Q: The target is 2-amino-4-hydroxy-6-hydroxymethyldihydropteridine pyrophosphokinase.

Target sequence: MAEIDAATAWVGLGSNLDDPVAQVSRALGELCGIDQTYLLQASSLYASPPMGPPDQPEYVNAVAGLLTTLTPEALLDALQAIEQAHGRVRAGERWGPRTLDLDLLLYDELRLETERLTLPHPGLHERAFVLHPLAEVAPDLVIPGRGTLRALLRDCPAGALRPIGKAGPAQA

Starting minibinder: MTEKERKERRLRELMLFLKVIIKRMFKQGDSKEEMLDTIEFSFGNEDEEIREQLLEEAEKIIEELFRERR

Computed backbone of the complex, before any changes:
Amino acid sequence: MAEIDAATAWVGLGSNLDDPVAQVSRALGELCGIDQTYLLQASSLYASPPMGPPDQPEYVNAVAGLLTTLTPEALLDALQAIEQAHGRVRAGERWGPRTLDLDLLLYDELRLETERLTLPHPGLHERAFVLHPLAEVAPDLVIPGRGTLRALLRDCPAGALRPIGKAGPAQA
Amino acid sequence: MTEKERKERRLRELMLFLKVIIKRMFKQGDSKEEMLDTIEFSFGNEDEEIREQLLEEAEKIIEELFRERR
Repeated sequence: MAEIDAATAWVGLGSNLDDPVAQVSRALGELCGIDQTYLLQASSLYASPPMGPPDQPEYVNAVAGLLTTLTPEALLDALQAIEQAHGRVRAGERWGPRTLDLDLLLYDELRLETERLTLPHPGLHERAFVLHPLAEVAPDLVIPGRGTLRALLRDCPAGALRPIGKAGPAQA
Repeated sequence: MTEKERKERRLRELMLFLKVIIKRMFKQGDSKEEMLDTIEFSFGNEDEEIREQLLEEAEKIIEELFRERR
């Protein structure tokens, strides 16, 4: 039997607009609709305080591990299409409300920098709302060029970030 | 290619991915229930007949993996 040449990709999901729990939950299901792409793991949903203007709603974040045979750029195209379908808000401040963000965080152990895509995702090694959900579902992960997830967490405490439930595969 | 042939091809492709997905979830330490829940979620957009066949096969693969571990 021929081997399937598939990659593990990690995707960050975030929203702070128009019922963020629902936005992230729907997006998780929509990841399963991406061609040749299948769910391996999904973290809990996490709530975190807003960045930037203090009058913004809390963010809801999660991560998903996917099995895919798409190239990194093809996967990015699919993620961007999902964001567009959610009516991504582009007006306002750098840290303004977002209906949905989908970030390609990792693609196997690939290190890549093009005009469209940087892998590992820039700054993921410093962001509690990425590192803590990743630690829930992949505690032994190694971030290319940055070290182990366990080591990165020592320098990145959760702060006000908290799990608020699951939206992917049924809650146990 | 006919619509029927596309559906049959789709099922064969999904069966190959199913084996890979289950093996990876098993290595992660997922329980049988967790693996079946993830599979049901991941293939929720497929036709009902396809979903039923995938879940039936998934249970067989999962049971075999646990038996081999013992």

A: All structures and binding effects here are computed estimates, untested by experiment.

Q: What does changing the binder's phenylalanine 17 to tyrosine do?

A: It is predicted to be helpful. On the first helix, the ring still rests against the target's Ile4, Tyr38 and Thr69, and the added hydroxyl hydrogen-bonds to Thr69, which probably explains the gain. This design becomes the parent.

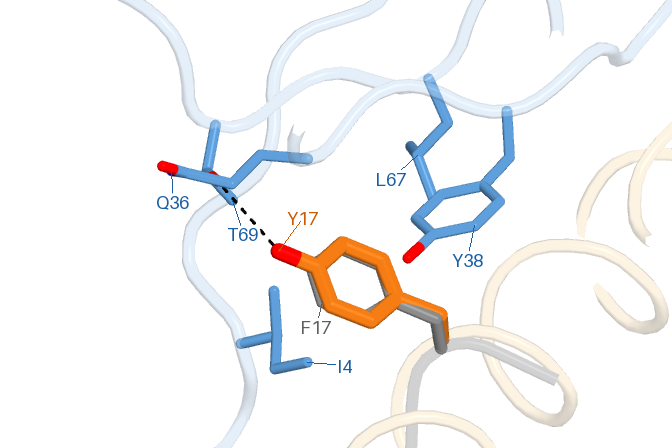
Phenylalanine 17 (old, gray) to tyrosine (new, orange), with target Ile4, Tyr38 and Thr69 in blue. The close-ups each come from a single predicted structure, whose polar contacts are dashed; a bond that most other predictions lack is treated as absent in the text.

Q: And phenylalanine 41 to methionine, on the second helix?

A: Predicted binding is far worse. Methionine keeps the target's Cys32, Leu39 and Pro169 but loses Leu28 and Gly29. A flexible chain seems to fill this hydrophobic patch less well than a ring.

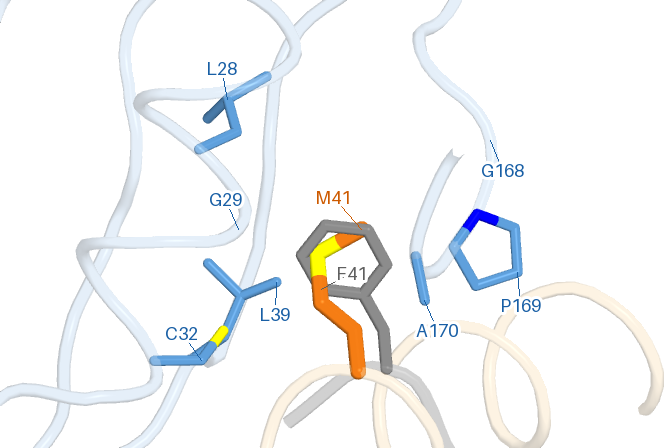
Phenylalanine 41 to methionine, with target Leu28, Gly29, Cys32 and Leu39.

Q: What about threonine 38 to asparagine, on that same helix?

A: That is predicted to be very harmful. Threonine lies against the target's Leu39 and Leu40. Asparagine trades this for a hydrogen bond to Leu39's backbone and contact with Pro169, while binder Gln28 gains a bond to target Gln41. These apparently cannot replace the leucine packing.

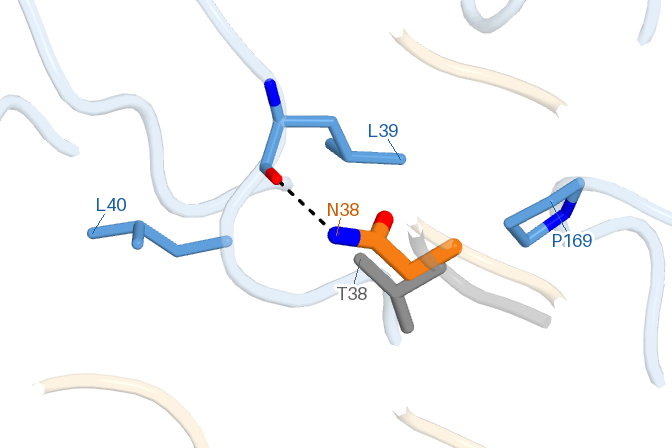
Threonine 38 to asparagine, with target Leu39, Leu40 and Pro169.

Q: Suppose one trial combines arginine 10 to serine, tyrosine 17 to leucine and arginine 24 to lysine?

A: The design is predicted to bind far worse, with no reliable placement on the target. In the parent, Arg10 only grazes target Tyr38, but Arg24 hydrogen-bonds to the target's Thr8 and Ala6 backbone and lies along Leu40 and Leu67. Losing that arginine or the Tyr17 ring could each matter.

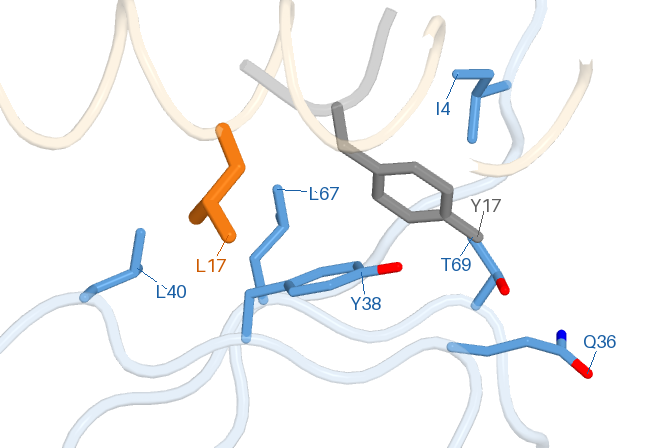
Tyrosine 17 to leucine, with target Ile4, Tyr38 and Thr69.

Q: How does threonine 38 to valine fare?

A: Much worse, by prediction. Despite its similar shape, valine hardly reaches the target's Leu39 and Leu40. Binder Phe41 also loses target Leu28 and Gly29, and binder Gln28 loses target Gln41. Why so small a change spreads this far is unclear.

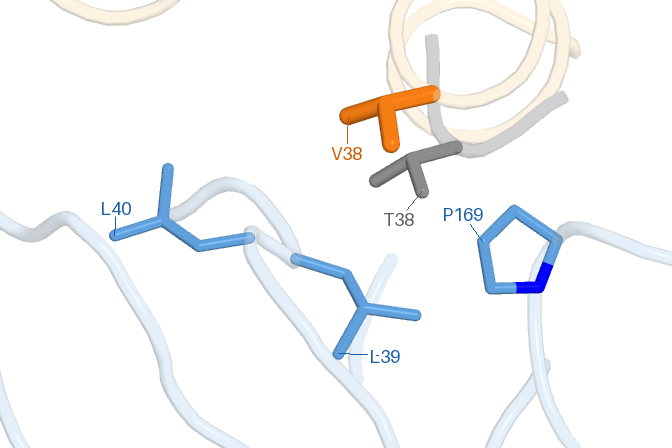
Threonine 38 to valine, with target Leu39 and Leu40.

Q: And tyrosine 17 to asparagine?

A: It is predicted to be very harmful, and no dependable bound structure emerges. Asparagine can form hydrogen bonds, but probably lacks the reach and surface to cover the target's Ile4, Tyr38 and Thr69.

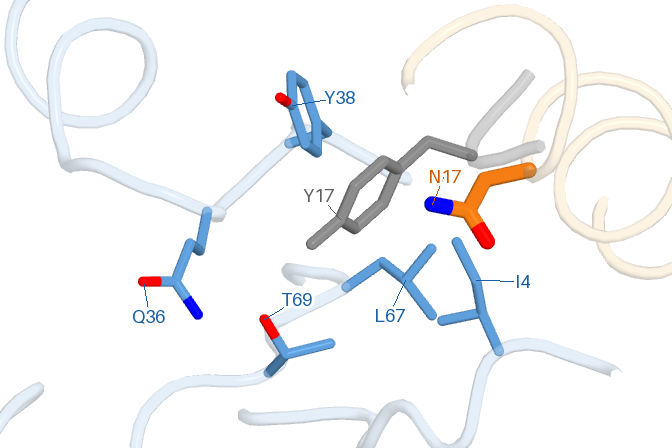
Tyrosine 17 to asparagine, overlaid on the parent's pose, with target Ile4, Tyr38 and Thr69.

Q: What happens with phenylalanine 43 to methionine?

A: Predicted binding falls sharply, leaving the binder's placement uncertain. Phe43, on the second helix, sits against target Tyr38. That aromatic pairing may matter, or the ring may brace the binder's own helices.

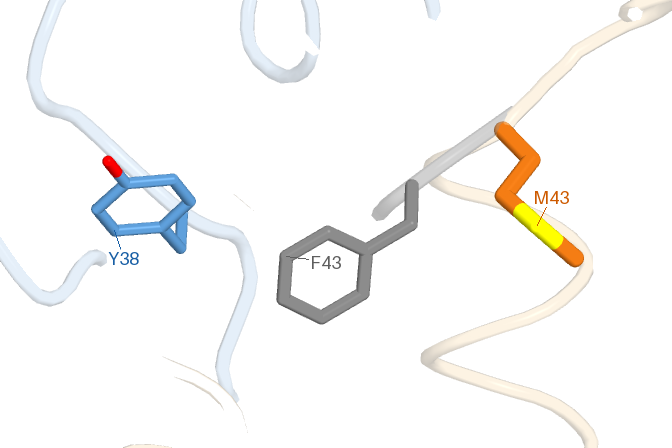
Phenylalanine 43 to methionine, with target Tyr38.

Q: What about methionine 25 to glutamine, glutamine 28 to methionine and glutamine 53 to alanine?

A: Together they are predicted to bind better. Where Met25 only brushed target Leu40, Gln25 packs against it and hydrogen-bonds to its backbone. Met28 keeps target Gln41 and adds Leu40, and binder Lys23 gains a salt bridge to target Glu3. Position 53, on the third helix, makes no lasting target contact either way. The credit cannot be divided, and all three enter the parent.

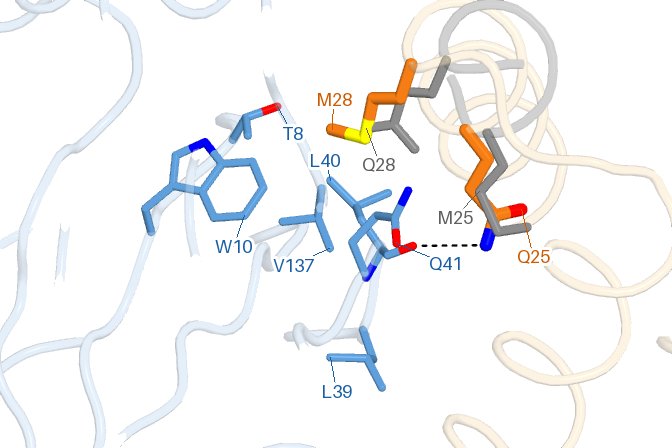
Glutamine 28 to methionine and methionine 25 to glutamine, with target Leu40 and Gln41.

Q: And aspartate 30 to alanine, aspartate 37 to isoleucine and phenylalanine 41 to proline?

A: The set is predicted to be harmful. Ala30, in a loop, loses a hydrogen bond to target Gln41, and Ile37 finds no stable partner. Pro41 retains only target Pro169 from the phenylalanine's broad patch. Proline also strains helices, making it the likeliest cause, though it is not isolated.

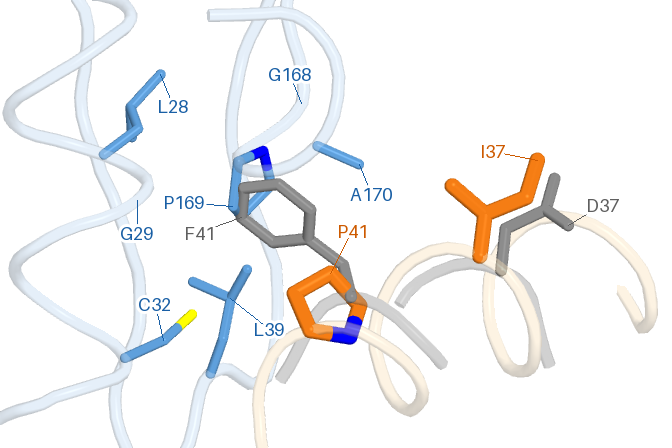
Phenylalanine 41 to proline and aspartate 37 to isoleucine, with target Leu28, Cys32, Leu39 and Pro169.

Q: How about leucine 14 to isoleucine, tyrosine 17 to leucine and arginine 24 to histidine?

A: This variant is predicted to bind far worse and has no trustworthy pose. It alters Leu14, which touches target Tyr38, while removing both the Tyr17 ring and Arg24's long reach, so blame cannot be assigned.

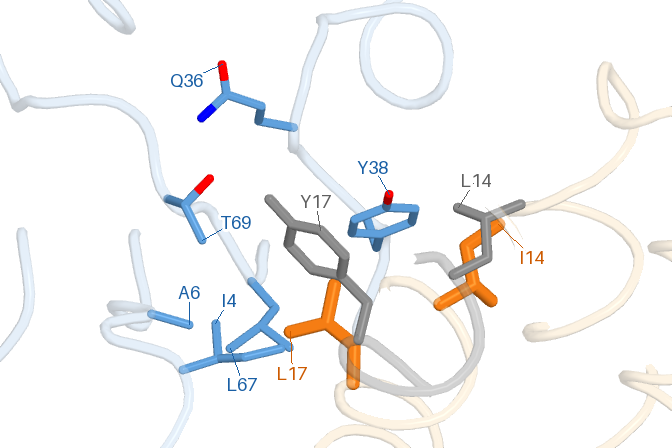
Tyrosine 17 to leucine and leucine 14 to isoleucine, with target Ile4, Tyr38 and Thr69.

Q: What do leucine 14 to phenylalanine and phenylalanine 41 to tryptophan do?

A: They are predicted to be very harmful. Phe14 still meets target Tyr38, and Trp41 keeps the old patch and adds target Ala167. However, binder Lys23 loses its salt bridge and binder Ser42 its packing against target Leu39. The extra bulk may shift the helices.

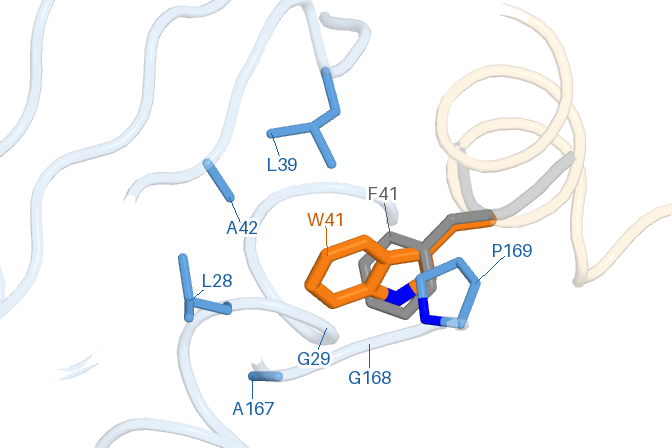
Phenylalanine 41 to tryptophan, with target Leu28, Leu39, Ala167 and Pro169.

Q: And tyrosine 17 to phenylalanine with arginine 24 to serine?

A: Binding is predicted to be worse. Phe17 keeps its packing but cannot bond to target Thr69, consistent with the first trial. The short Ser24 loses arginine's hydrogen bonds and scarcely reaches target Leu40. The binder's Lys23 salt bridge also disappears.

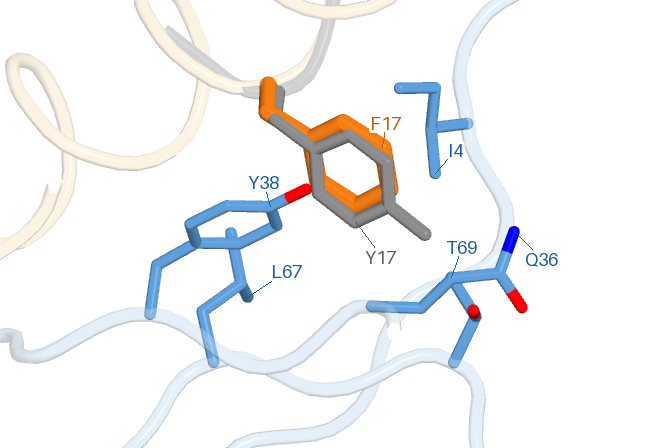
Tyrosine 17 to phenylalanine, with target Ile4, Tyr38 and Thr69.

Q: What about leucine 16 to phenylalanine with arginine 24 to asparagine?

A: The pair is predicted to bind much worse. Phe16 improves contact with target Ile4, but Asn24 keeps only Leu40, giving up the target's Ala6, Thr8 and Leu67. Binder Met28 loses target Leu40, and the salt bridge breaks. Arg24 looks important, although it is never replaced alone.

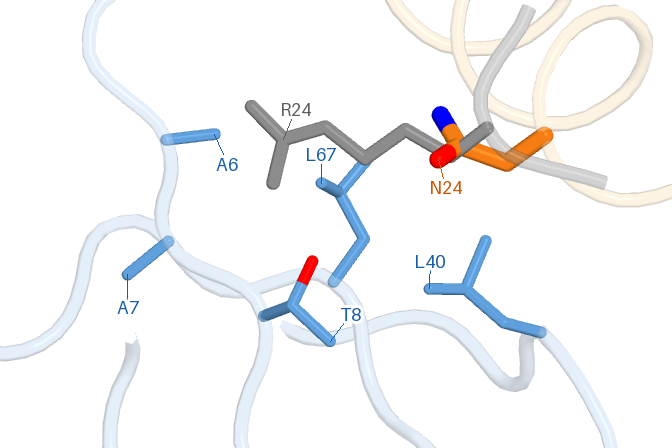
Arginine 24 to asparagine, with target Ala6, Thr8, Leu40 and Leu67.

Q: How does serine 42 to asparagine fare, on the second helix?

A: It is predicted to be helpful. Asparagine preserves serine's packing and backbone hydrogen bond with target Leu39 and also reaches target Tyr38. That seems to outweigh contacts lost by the binder's Leu14, Met28 and Thr38. Asn42 joins the parent.

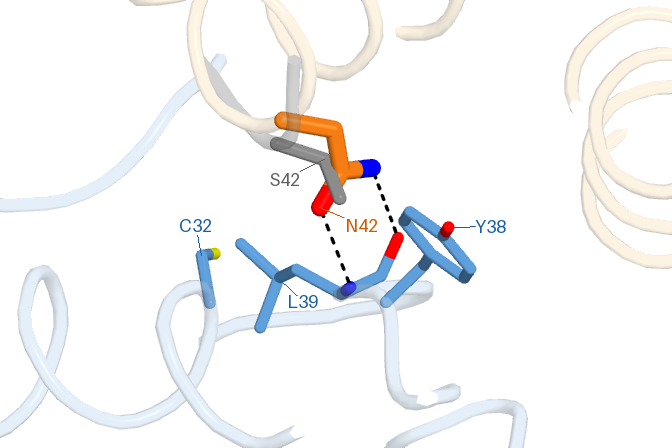
Serine 42 to asparagine, with target Tyr38 and Leu39.

Q: And glutamate 34 to phenylalanine with threonine 38 to isoleucine?

A: The pair is predicted to be harmless, but no improvement. Phe34 spreads over the target's Gln41, Pro169, Ala170 and Gln171, and Ile38 adds target Leu40, while binder Gln25 loses packing there. More contact brings no clear gain, and opposing effects could be hidden. The parent stays.

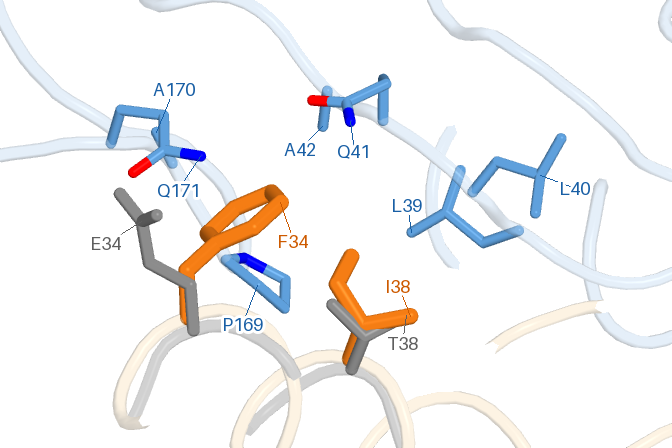
Threonine 38 to isoleucine and glutamate 34 to phenylalanine, with target Leu39, Leu40, Gln41 and Pro169.

Q: What about glutamine 25 to methionine with aspartate 30 to leucine?

A: The result is predicted to bind better. Both trade hydrogen bonds for nonpolar contact: the restored Met25 lies against target Leu40, and Leu30 against target Gln41. Binder Met28 now reaches the target's Trp10 and Leu40, suggesting a snugger hydrophobic cluster. Both substitutions carry forward.

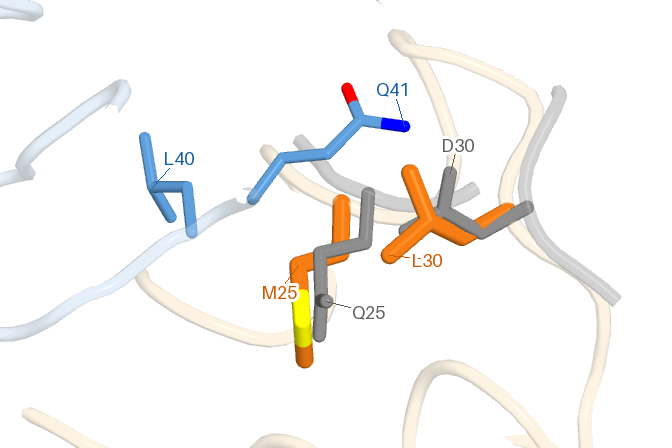
Aspartate 30 to leucine and glutamine 25 to methionine, with target Leu40 and Gln41.

Q: And tyrosine 17 to lysine?

A: It is predicted to be harmful. Lysine keeps target Tyr38 but loses Ile4, Leu67 and Thr69, and the binder's Leu14, Leu16 and Arg24 shed contacts too. A slender, charged chain seems a poor match for this largely nonpolar surface.

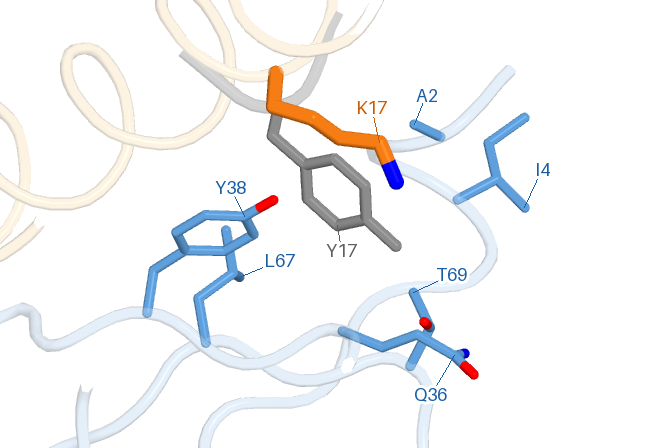
Tyrosine 17 to lysine, with target Ile4, Tyr38, Leu67 and Thr69.

Q: Which design is best overall?

A: The current parent, which is confidently modelled and predicted to bind far better than the start. It carries Tyr17, Met28, Leu30, Asn42 and Ala53, with Met25 restored.

Final sequence: MTEKERKERRLRELMLYLKVIIKRMFKMGLSKEEMLDTIEFNFGNEDEEIREALLEEAEKIIEELFRERR

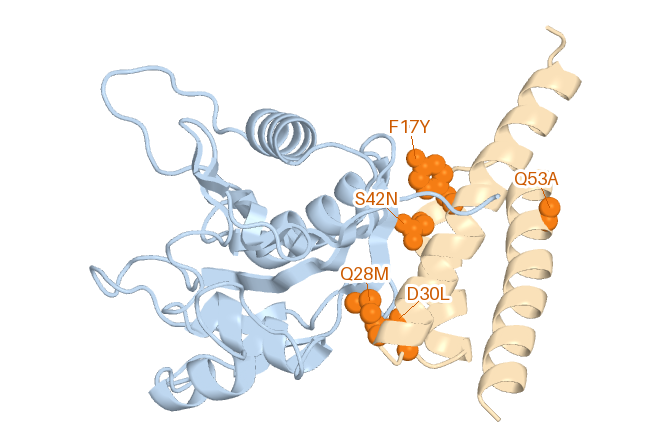
The final complex, target pale blue and binder pale orange, with side chains that differ from the start as orange spheres.

Q: What does this target want from a binder?

A: The predictions favor two helices covering the target strand from Tyr38 to Gln41. On the first, they favor Tyr17, packing while bonding to target Thr69, and probably Arg24, reaching target Ala6 and Thr8. Nonpolar side chains at binder positions 25, 28 and 30 jointly suit target Trp10, Leu40 and Gln41. On the second helix, they favor Phe41 against target Leu28, Cys32 and Leu39, Asn42 bonding to Leu39's backbone, and Phe43 beside target Tyr38. Thr38 is the safest choice at its position in the binder, with isoleucine tolerated alongside Phe34.

They disfavor nonaromatic side chains at binder positions 17, 41 and 43, and asparagine or valine at 38. Combinations that shorten Arg24, or enlarge positions 14 and 41 together, also fare poorly.